Biochemist: How does a nanobody grip a surface where greasy side chains sit among acids and amides? That is the problem posed by this site on a plasmid pRiA4b Orf3-like domain-containing protein from Streptosporangiaceae.

The target sequence, possibly a single domain, is: MDTIHQLKVSLRGVQPVVWRRVHVASTANLWELHCIIQAAMGWENIHLHVFVKDWIEYGDNAKSGYDVTLARLLPKAGARLAYRYDFGDRWDHDIEVEKIHRPAKNVAYPRCSAGGRACPPEDSGGRALSGSAACP

The starting nanobody, numbered sequentially rather than by an antibody scheme, is: QVQLQESGGGLVQAGGSLRLSCAASGSISNINSMGWYRQAPGKQREFVAISYNGRTNYAGSVKGRFTISRDNAKNTVYLQMNSLEPEDTAVYYCNVFQGFVFYWGQGTQVTVSA

Computed backbone of the complex, before any changes:
Amino acid sequence: MDTIHQLKVSLRGVQPVVWRRVHVASTANLWELHCIIQAAMGWENIHLHVFVKDWIEYGDNAKSGYDVTLARLLPKAGARLAYRYDFGDRWDHDIEVEKIHRPAKNVAYPRCSAGGRACPPEDSGGRALSGSAACP
Amino acid sequence: QVQLQESGGGLVQAGGSLRLSCAASGSISNINSMGWYRQAPGKQREFVAISYNGRTNYAGSVKGRFTISRDNAKNTVYLQMNSLEPEDTAVYYCNVFQGFVFYWGQGTQVTVSA
């Protein structure tokens, strides 16, 4: 399996929109995706998380995401996935598959290729914005 | 870059125990999670156990028999494997995530004979 999911990850309810475009191996499981999103947003993985697809939750206090891959859960462009980080501050994200492509030669994955705005600092009460942020 | 070195694999009879270790070295900055995967011949690599942020999770097939623990001062993760079964035979890989990169060790062979 050598395809790449190109995902747009957008933070809900924050204006201007905080978002990241990440390129992730289609064989990645949901734990690996969680790690990638944390890094792309500049967070330190100190709170619980859950993914939601078709009313099914995967992650902390939910079904295991360690054996669920992007290829299986999100098989086509346009597929969507919800992601919540920090059940208290409720950082909800919309994840959309923009396309599924072949890996580019001499490019390492995962990769963050674009983004807008800095993410709120962890434990900030869900609303802080600070300047533009580059991808990692 | 991060280097991972597994150790502790070997041959053991069913019902026996082994303890795996994995030490991380190199450019260490913020290793939040350390974990174990395994791959048996002809199968895909599968999750075994992970330690992150004071929490642990296990694959259903190993829960109750395997225990993950971590020494953060040494950047080392351990896997205590008890009540081993022939189905546990695999190459065991250590995994960490840092700096937008998943690092993997070269693996250590565990063989459980009937």
């Amino acid at each position: 399996m050598d395809t790449i999911h190109q995902l747009k990850v957008s933070l809900r309810g924050v204006q201007p929109v905080v978002w990241r475009r990440v390129h992730v191996a289609s064989t990645a499981n949901l734990w690996e995706l969680h790690c990638i999103i944390q890094a792309a947003m500049g967070w330190e993985n100190i709170h619980l998380h859950v993914f939601v697809k078709d009313w099914i939750e995967y992650g902390d206090n939910a079904k295991s995401g360690y054996d669920v891959t992007l290829a299986r859960l999100l098989p086509k462009a346009g597929a969507r996935l919800a992601y919540r980080y920090d059940f208290g501050d409720r950082w909800d994200h919309d994840i959309e598959v923009e396309k599924i492509h072949r890996p580019a030669k001499n490019v390492a994955y995962p990769r963050c290729s674009a983004g807008g705005r800095a993410c709120p600092p962890e434990d900030s009460g869900g609303r802080a914005l600070s300047g533009s942020a580059a991808c990692p | 870059q991060v280097q991972l070195q597994e150790s502790g694999g070997g041959l053991v009879q069913a019902g026996g125990s082994l303890r795996l270790s994995c030490a991380a070295s190199g450019s260490i900055s913020n290793i939040n999670s350390m974990g174990w995967y395994r791959q048996a011949p002809g199968k895909q690599r599968e999750f075994v156990a992970i330690s992150y942020n004071g929490r642990t999770n296990y694959a259903g097939s190993v829960k109750g028999r395997f225990t993950i623990s971590r020494d953060n001062a040494k950047n080392t993760v351990y896997l205590q494997m008890n009540s081993l079964e022939p189905e546990d035979t695999a190459v065991y890989y250590c995994n960490v995530f840092q700096g937008f990169v998943f690092y993997w060790g070269q693996g250590t062979q565990v063989t459980v004979s009937a």

Structural biologist: It has to cover the nonpolar parts while leaving polar groups with partners or water. All structures and outcomes here are computed predictions, not measurements.

Biochemist: The first trial changes binder Arg55 to Trp in CDR2, where the arginine rests against target Leu48. What happens?

Structural biologist: It ranks worse than the start. Tryptophan still meets Leu48 but gains nothing, so arginine's flexibility or charge may suit this spot better.

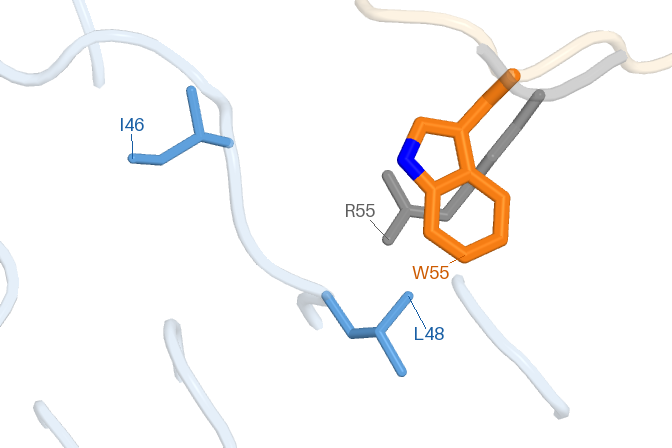
Binder Arg55 to Trp near target Ile46 and Leu48, with the old side chain gray, the new one orange and target residues blue. Dashes in these pictures mark polar contacts in a single prediction; the description keeps to bonds found in a majority of the models.

Biochemist: What about Arg55 to Ile, beside that same leucine?

Structural biologist: That is predicted to weaken binding, so the start stays. Isoleucine only grazes target Leu48, perhaps for lack of reach, and binder Phe100 loses touch with target Pro136.

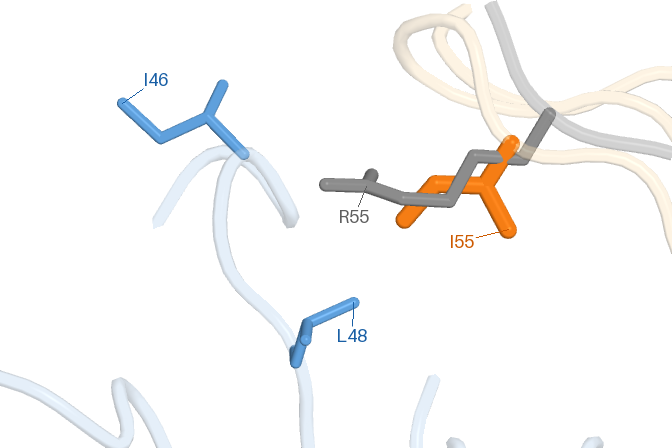
Binder Arg55 to Ile near target Ile46 and Leu48.

Biochemist: In CDR3, Phe97 lies against Cys35, Ile36 and Ala39 of a target helix. How does Phe97 to Ala fare?

Structural biologist: It ranks far worse. Alanine just brushes Cys35. Binder Ser33 and the Phe47 backbone gain hydrogen bonds to target Trp31 and Asp67, respectively, but these apparently cannot make up for uncovering a nonpolar patch.

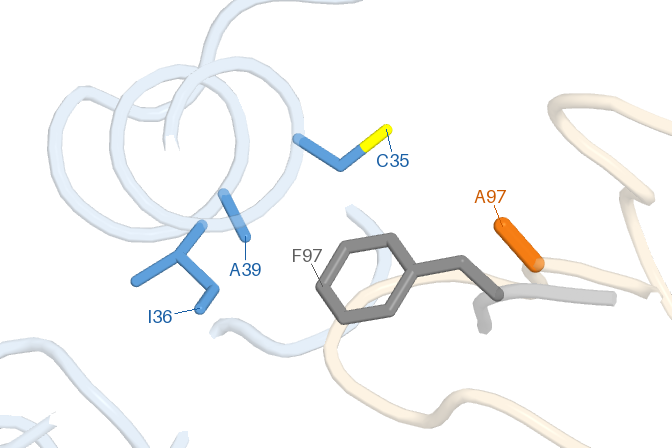
Binder Phe97 to Ala beside target Cys35, Ile36 and Ala39.

Biochemist: Phe102, also in CDR3, contacts target Glu32, Cys35, Ile36 and Pro110. What does Phe102 to Leu do?

Structural biologist: It is computed to be highly unfavorable. The binder cannot be placed reliably, so there are no contacts to explain the result.

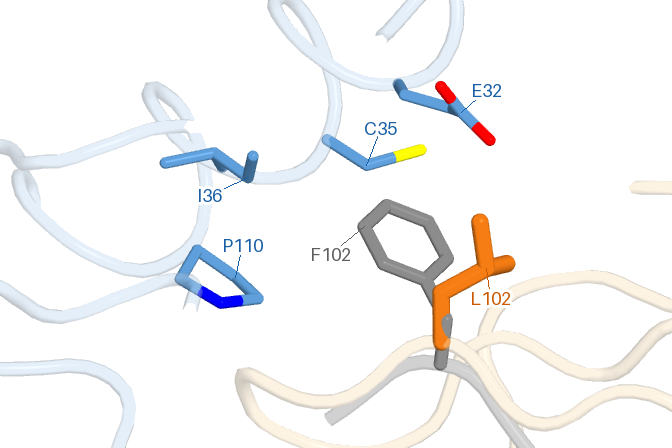
Binder Phe102 to Leu, with target Glu32, Cys35, Ile36 and Pro110.

Biochemist: In CDR2, Tyr52 leans on target Trp31 and hydrogen bonds to Asp60. And Tyr52 to Trp?

Structural biologist: It ranks better and becomes the best design so far. The indole keeps target Trp31 and reaches Cys35, Gln38, Glu44 and Asn45. The Asp60 bond goes, as do hydrogen bonds from binder Asn32 and Asn53 to target Asn45, and from binder Tyr37 to target Asn29. Broader packing seems to outweigh those losses.

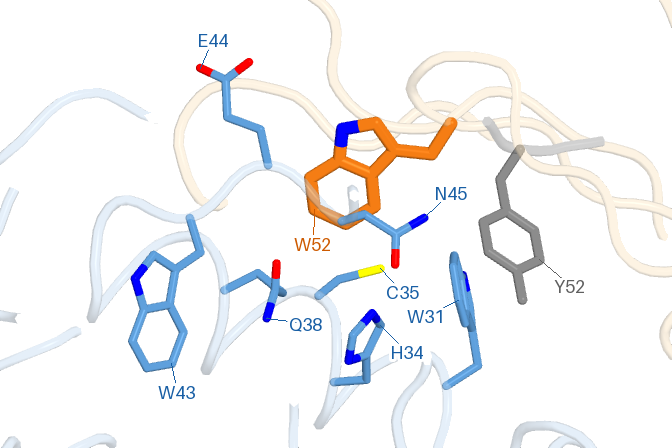
Binder Tyr52 to Trp among target Trp31, Cys35, Gln38, Glu44 and Asn45.

Biochemist: With Trp52 carried forward, what of binder Phe102 to Tyr, adding a hydroxyl to the ring between the target helix and Pro110?

Structural biologist: It is predicted to be very harmful. Tyrosine merely skims target Glu32 and Ile36, and binder Trp52 leaves target Trp31, although binder Tyr37 gains a hydrogen bond to Glu32. Together with the leucine result, this suggests a space closely fitted to phenylalanine.

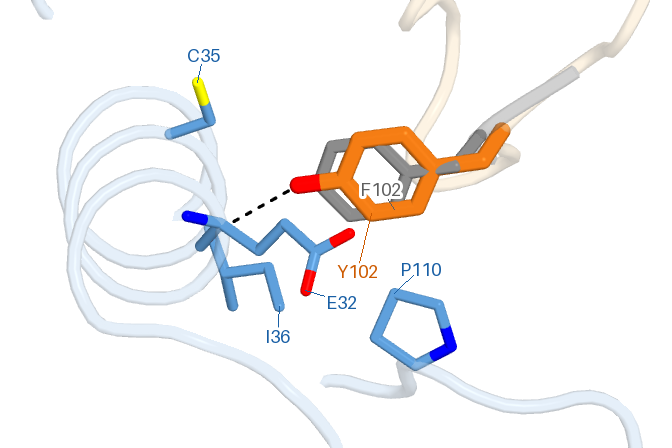
Binder Phe102 to Tyr beside target Glu32, Cys35, Ile36 and Pro110.

Biochemist: Binder Trp52 spans from the target's Trp31 helix to its Asn45 loop. How does Trp52 to Val compare?

Structural biologist: It ranks far worse. Valine retains only target Trp31 and Asn45, and is probably too small to cover the surface around them.

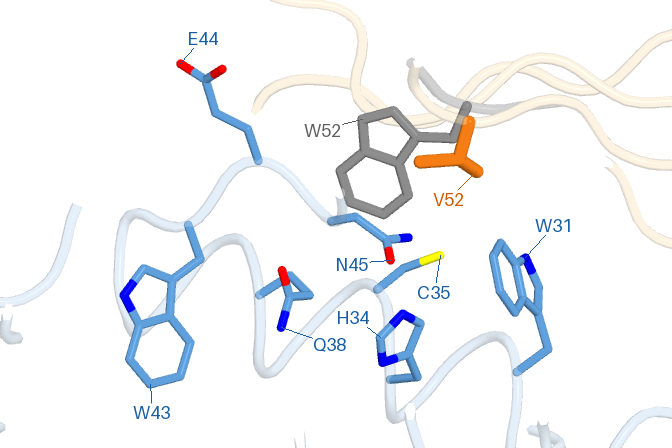
Binder Trp52 to Val among target Trp31, Cys35, Gln38, Glu44 and Asn45.

Biochemist: CDR3's Phe100 nestles among target Ile36, Ala39, Ala40, Pro110, Arg111, Cys112 and Pro136. What follows from Phe100 to Val?

Structural biologist: Binding is predicted to weaken sharply. Of those neighbors only Ala39 remains, although binder Tyr37 regains its bond to target Asn29. The short side chain likely leaves a pocket mostly empty.

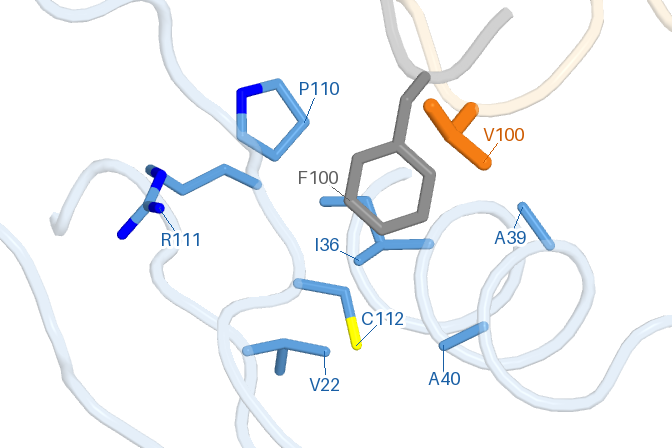
Binder Phe100 to Val among target Ile36, Ala39, Ala40, Pro110 and Cys112.

Biochemist: Binder Phe97 now covers target Cys35 and Ala39. What about Phe97 to Met?

Structural biologist: It ranks far worse, with no dependable placement from which to read contacts. Since alanine also fares badly, the flat, rigid ring may matter beyond its greasiness.

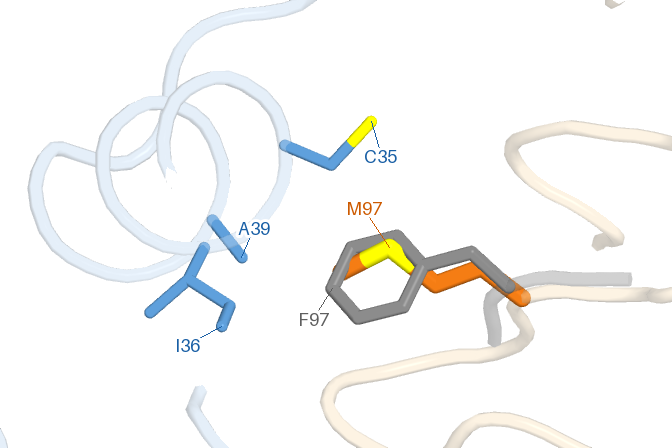
Binder Phe97 to Met, with target Cys35, Ile36 and Ala39.

Biochemist: And binder Phe100 to Leu, in the pocket between the target helix and Cys112?

Structural biologist: That is computed to be strongly unfavorable. Leucine touches target Ile36 and Ala39 but misses the rest of the pocket, which suggests that hydrophobicity without the matching shape is insufficient.

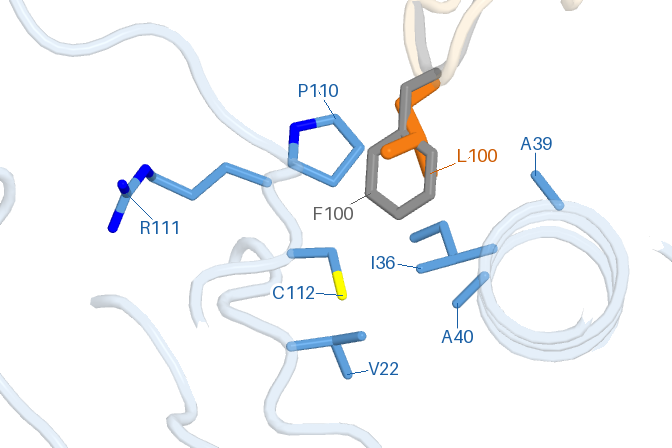
Binder Phe100 to Leu among target Ile36, Ala39, Ala40, Pro110 and Cys112.

Biochemist: Binder Trp52's neighbors include the target's polar Gln38, Glu44 and Asn45. What does Trp52 to Asp give?

Structural biologist: A design that ranks far worse, so Trp52 stays. Aspartate touches target Trp31 and hydrogen bonds to Asn45, but loses Cys35, Gln38 and Glu44. Binder Asn53 shifts its hydrogen bond from the backbone of target Glu44 to that of Asn45. Lost coverage is the likely cost, as with valine, perhaps compounded by negative charge near Glu44.

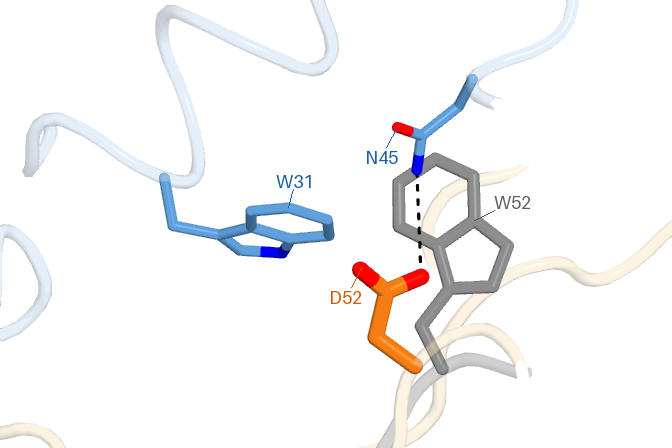
Binder Trp52 to Asp near target Trp31 and Asn45, with the old binder laid onto the new pose.

Biochemist: CDR2's Asn57 now makes only glancing contact with target Asp60 and Tyr66. How does Asn57 to His do?

Structural biologist: It is predicted to strengthen binding, and joins Trp52 in the best design so far. Histidine lies against target Trp31 and Tyr66 and hydrogen bonds to Asp60 and Tyr66. A polar ring plausibly suits this aromatic and acidic corner. Binder Ser33 and Tyr37 gain hydrogen bonds to target Trp31 and Asn29, respectively, while binder Arg55 loses a salt bridge to Asp60.

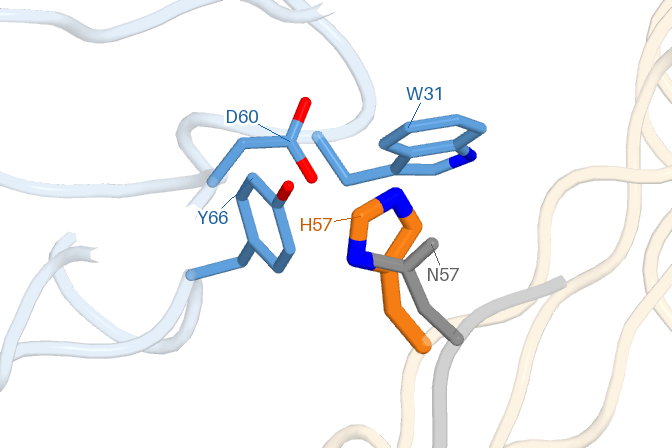
Binder Asn57 to His beside target Trp31, Asp60 and Tyr66.

Biochemist: In that design, binder Arg55 runs along target Asn45 and His47 and hydrogen bonds to the Ile46 backbone. What about Arg55 to Gly?

Structural biologist: The change is predicted to be very harmful. Glycine makes no lasting contact, and those Ser33 and Tyr37 bonds disappear, despite some new packing elsewhere. Removing the side chain may both uncover the target loop and loosen CDR2.

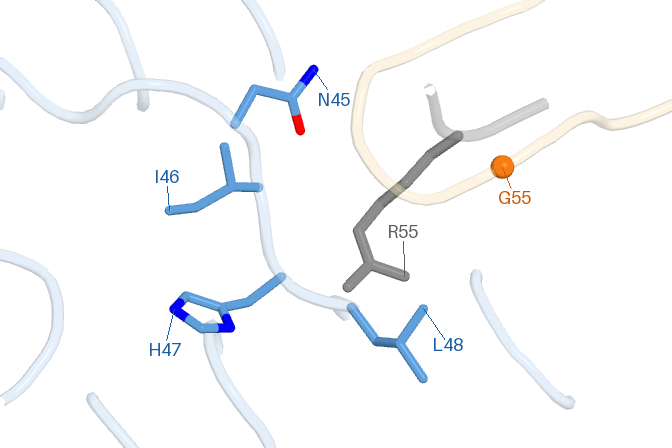
Binder Arg55 to Gly beside target Asn45, Ile46, His47 and Leu48.

Biochemist: Over in CDR1, Asn30 just grazes target Glu44. What does Asn30 to Asp do?

Structural biologist: It ranks about the same and is not kept. Aspartate finds no steady partner, and binder Phe100 loses target Pro136. Position 30 seems too peripheral to matter much.

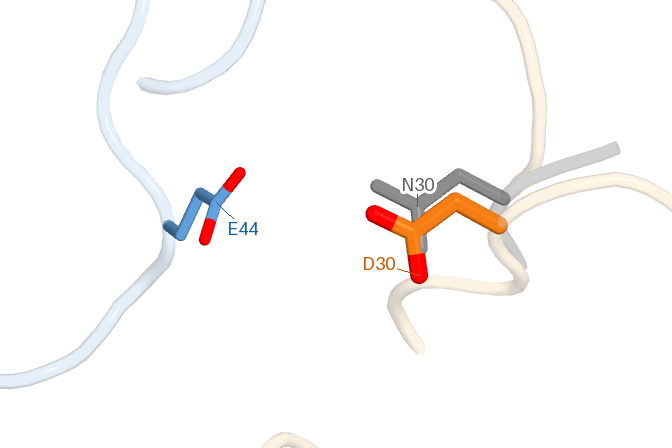
Binder Asn30 to Asp near target Glu44.

Biochemist: Binder Phe100 still reaches from target Ile36 across to Pro110 and Pro136. How about Phe100 to Tyr?

Structural biologist: It ranks far worse. Tyrosine hydrogen bonds to the target's Ala40 backbone and keeps Ile36, Ala39 and Cys112, but loses Pro110, Arg111 and Pro136. Binder Tyr37 and His57 also lose hydrogen bonds. Accommodating the hydroxyl probably shifts the ring out of its seat.

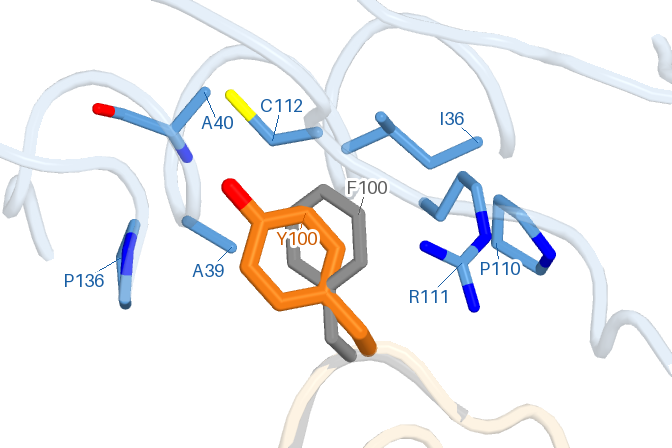
Binder Phe100 to Tyr among target Ile36, Ala40, Pro110, Cys112 and Pro136.

Biochemist: CDR2's Ile50 sits against target Trp31. What comes of Ile50 to Ser?

Structural biologist: It is computed to be favorable, giving a new best design so far. Serine still touches Trp31, and contacts appear between binder Phe47 and target Trp31, binder Tyr37 and target Glu32, and binder Asn53 and target Ile46. A smaller residue may let its neighbors settle closer.

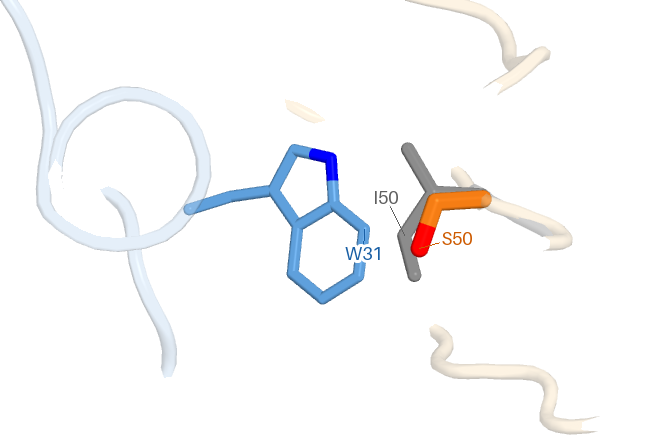
Binder Ile50 to Ser beside target Trp31.

Biochemist: With Ser50 in place, binder Arg55 lies on target Ile46 and Leu48 and forms a salt bridge with Asp60. What does Arg55 to Ile do here?

Structural biologist: It is predicted to be harmless but no gain, so arginine stays. Isoleucine only brushes target Asn45, and binder Ser33 and Trp52 lose their packing against target Trp31. The contacts do not explain this tolerance. Because the same change ranks worse in the starting design, its cost seems to depend on the surrounding interface.

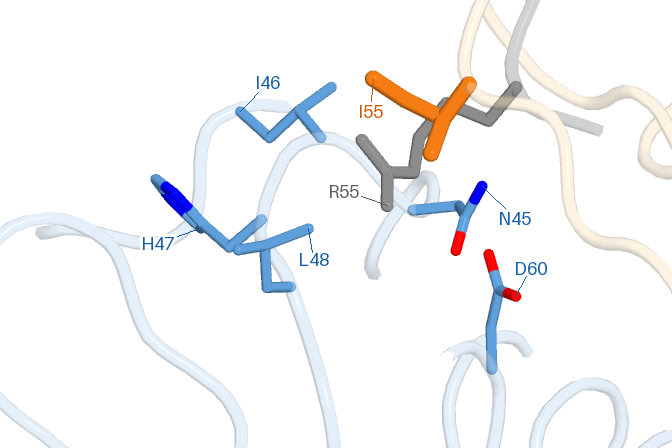
Binder Arg55 to Ile near target Asn45, Ile46, His47, Leu48 and Asp60.

Biochemist: Which design is best overall?

Structural biologist: The one combining Tyr52 to Trp, Asn57 to His and Ile50 to Ser. It ranks far better than the start, and its interface is predicted with confidence.

Its sequence is: QVQLQESGGGLVQAGGSLRLSCAASGSISNINSMGWYRQAPGKQREFVASSWNGRTHYAGSVKGRFTISRDNAKNTVYLQMNSLEPEDTAVYYCNVFQGFVFYWGQGTQVTVSA

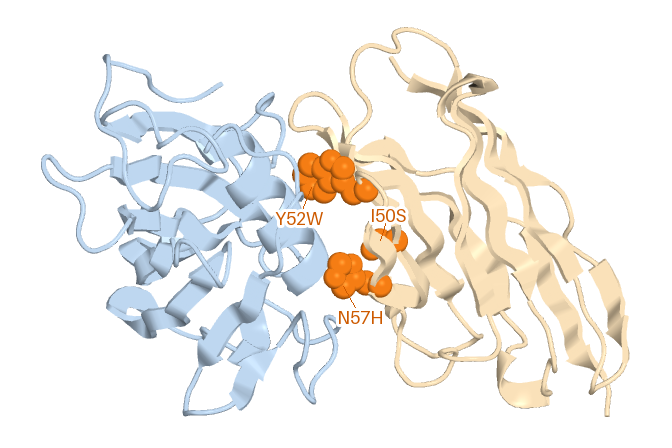
The whole final complex, with the target pale blue, the binder pale orange and side chains that differ from the start as orange spheres.

Biochemist: So what does this target want from a binder?

Structural biologist: The predictions favor phenylalanine at binder positions 97, 100 and 102, covering the nonpolar face of the target helix around Cys35, Ile36 and Ala39 and the pocket beside Pro110. In CDR2 they favor a broad aromatic at 52 to span helix and loop, a polar ring at 57 to meet target Trp31, Asp60 and Tyr66, and a small residue such as serine at 50. The binder's framework adds Tyr37, hydrogen bonding to target Asn29 and Glu32, and Phe47, against target Trp31 and Tyr66, though no trial tests either. Arginine is the safest choice at binder position 55, with isoleucine tolerated in the final setting.

The predictions disfavor glycine at 55, small or acidic residues at 52, smaller or nonaromatic replacements for the CDR3 phenylalanines, and an added hydroxyl at 100 or 102, even when it brings a new hydrogen bond.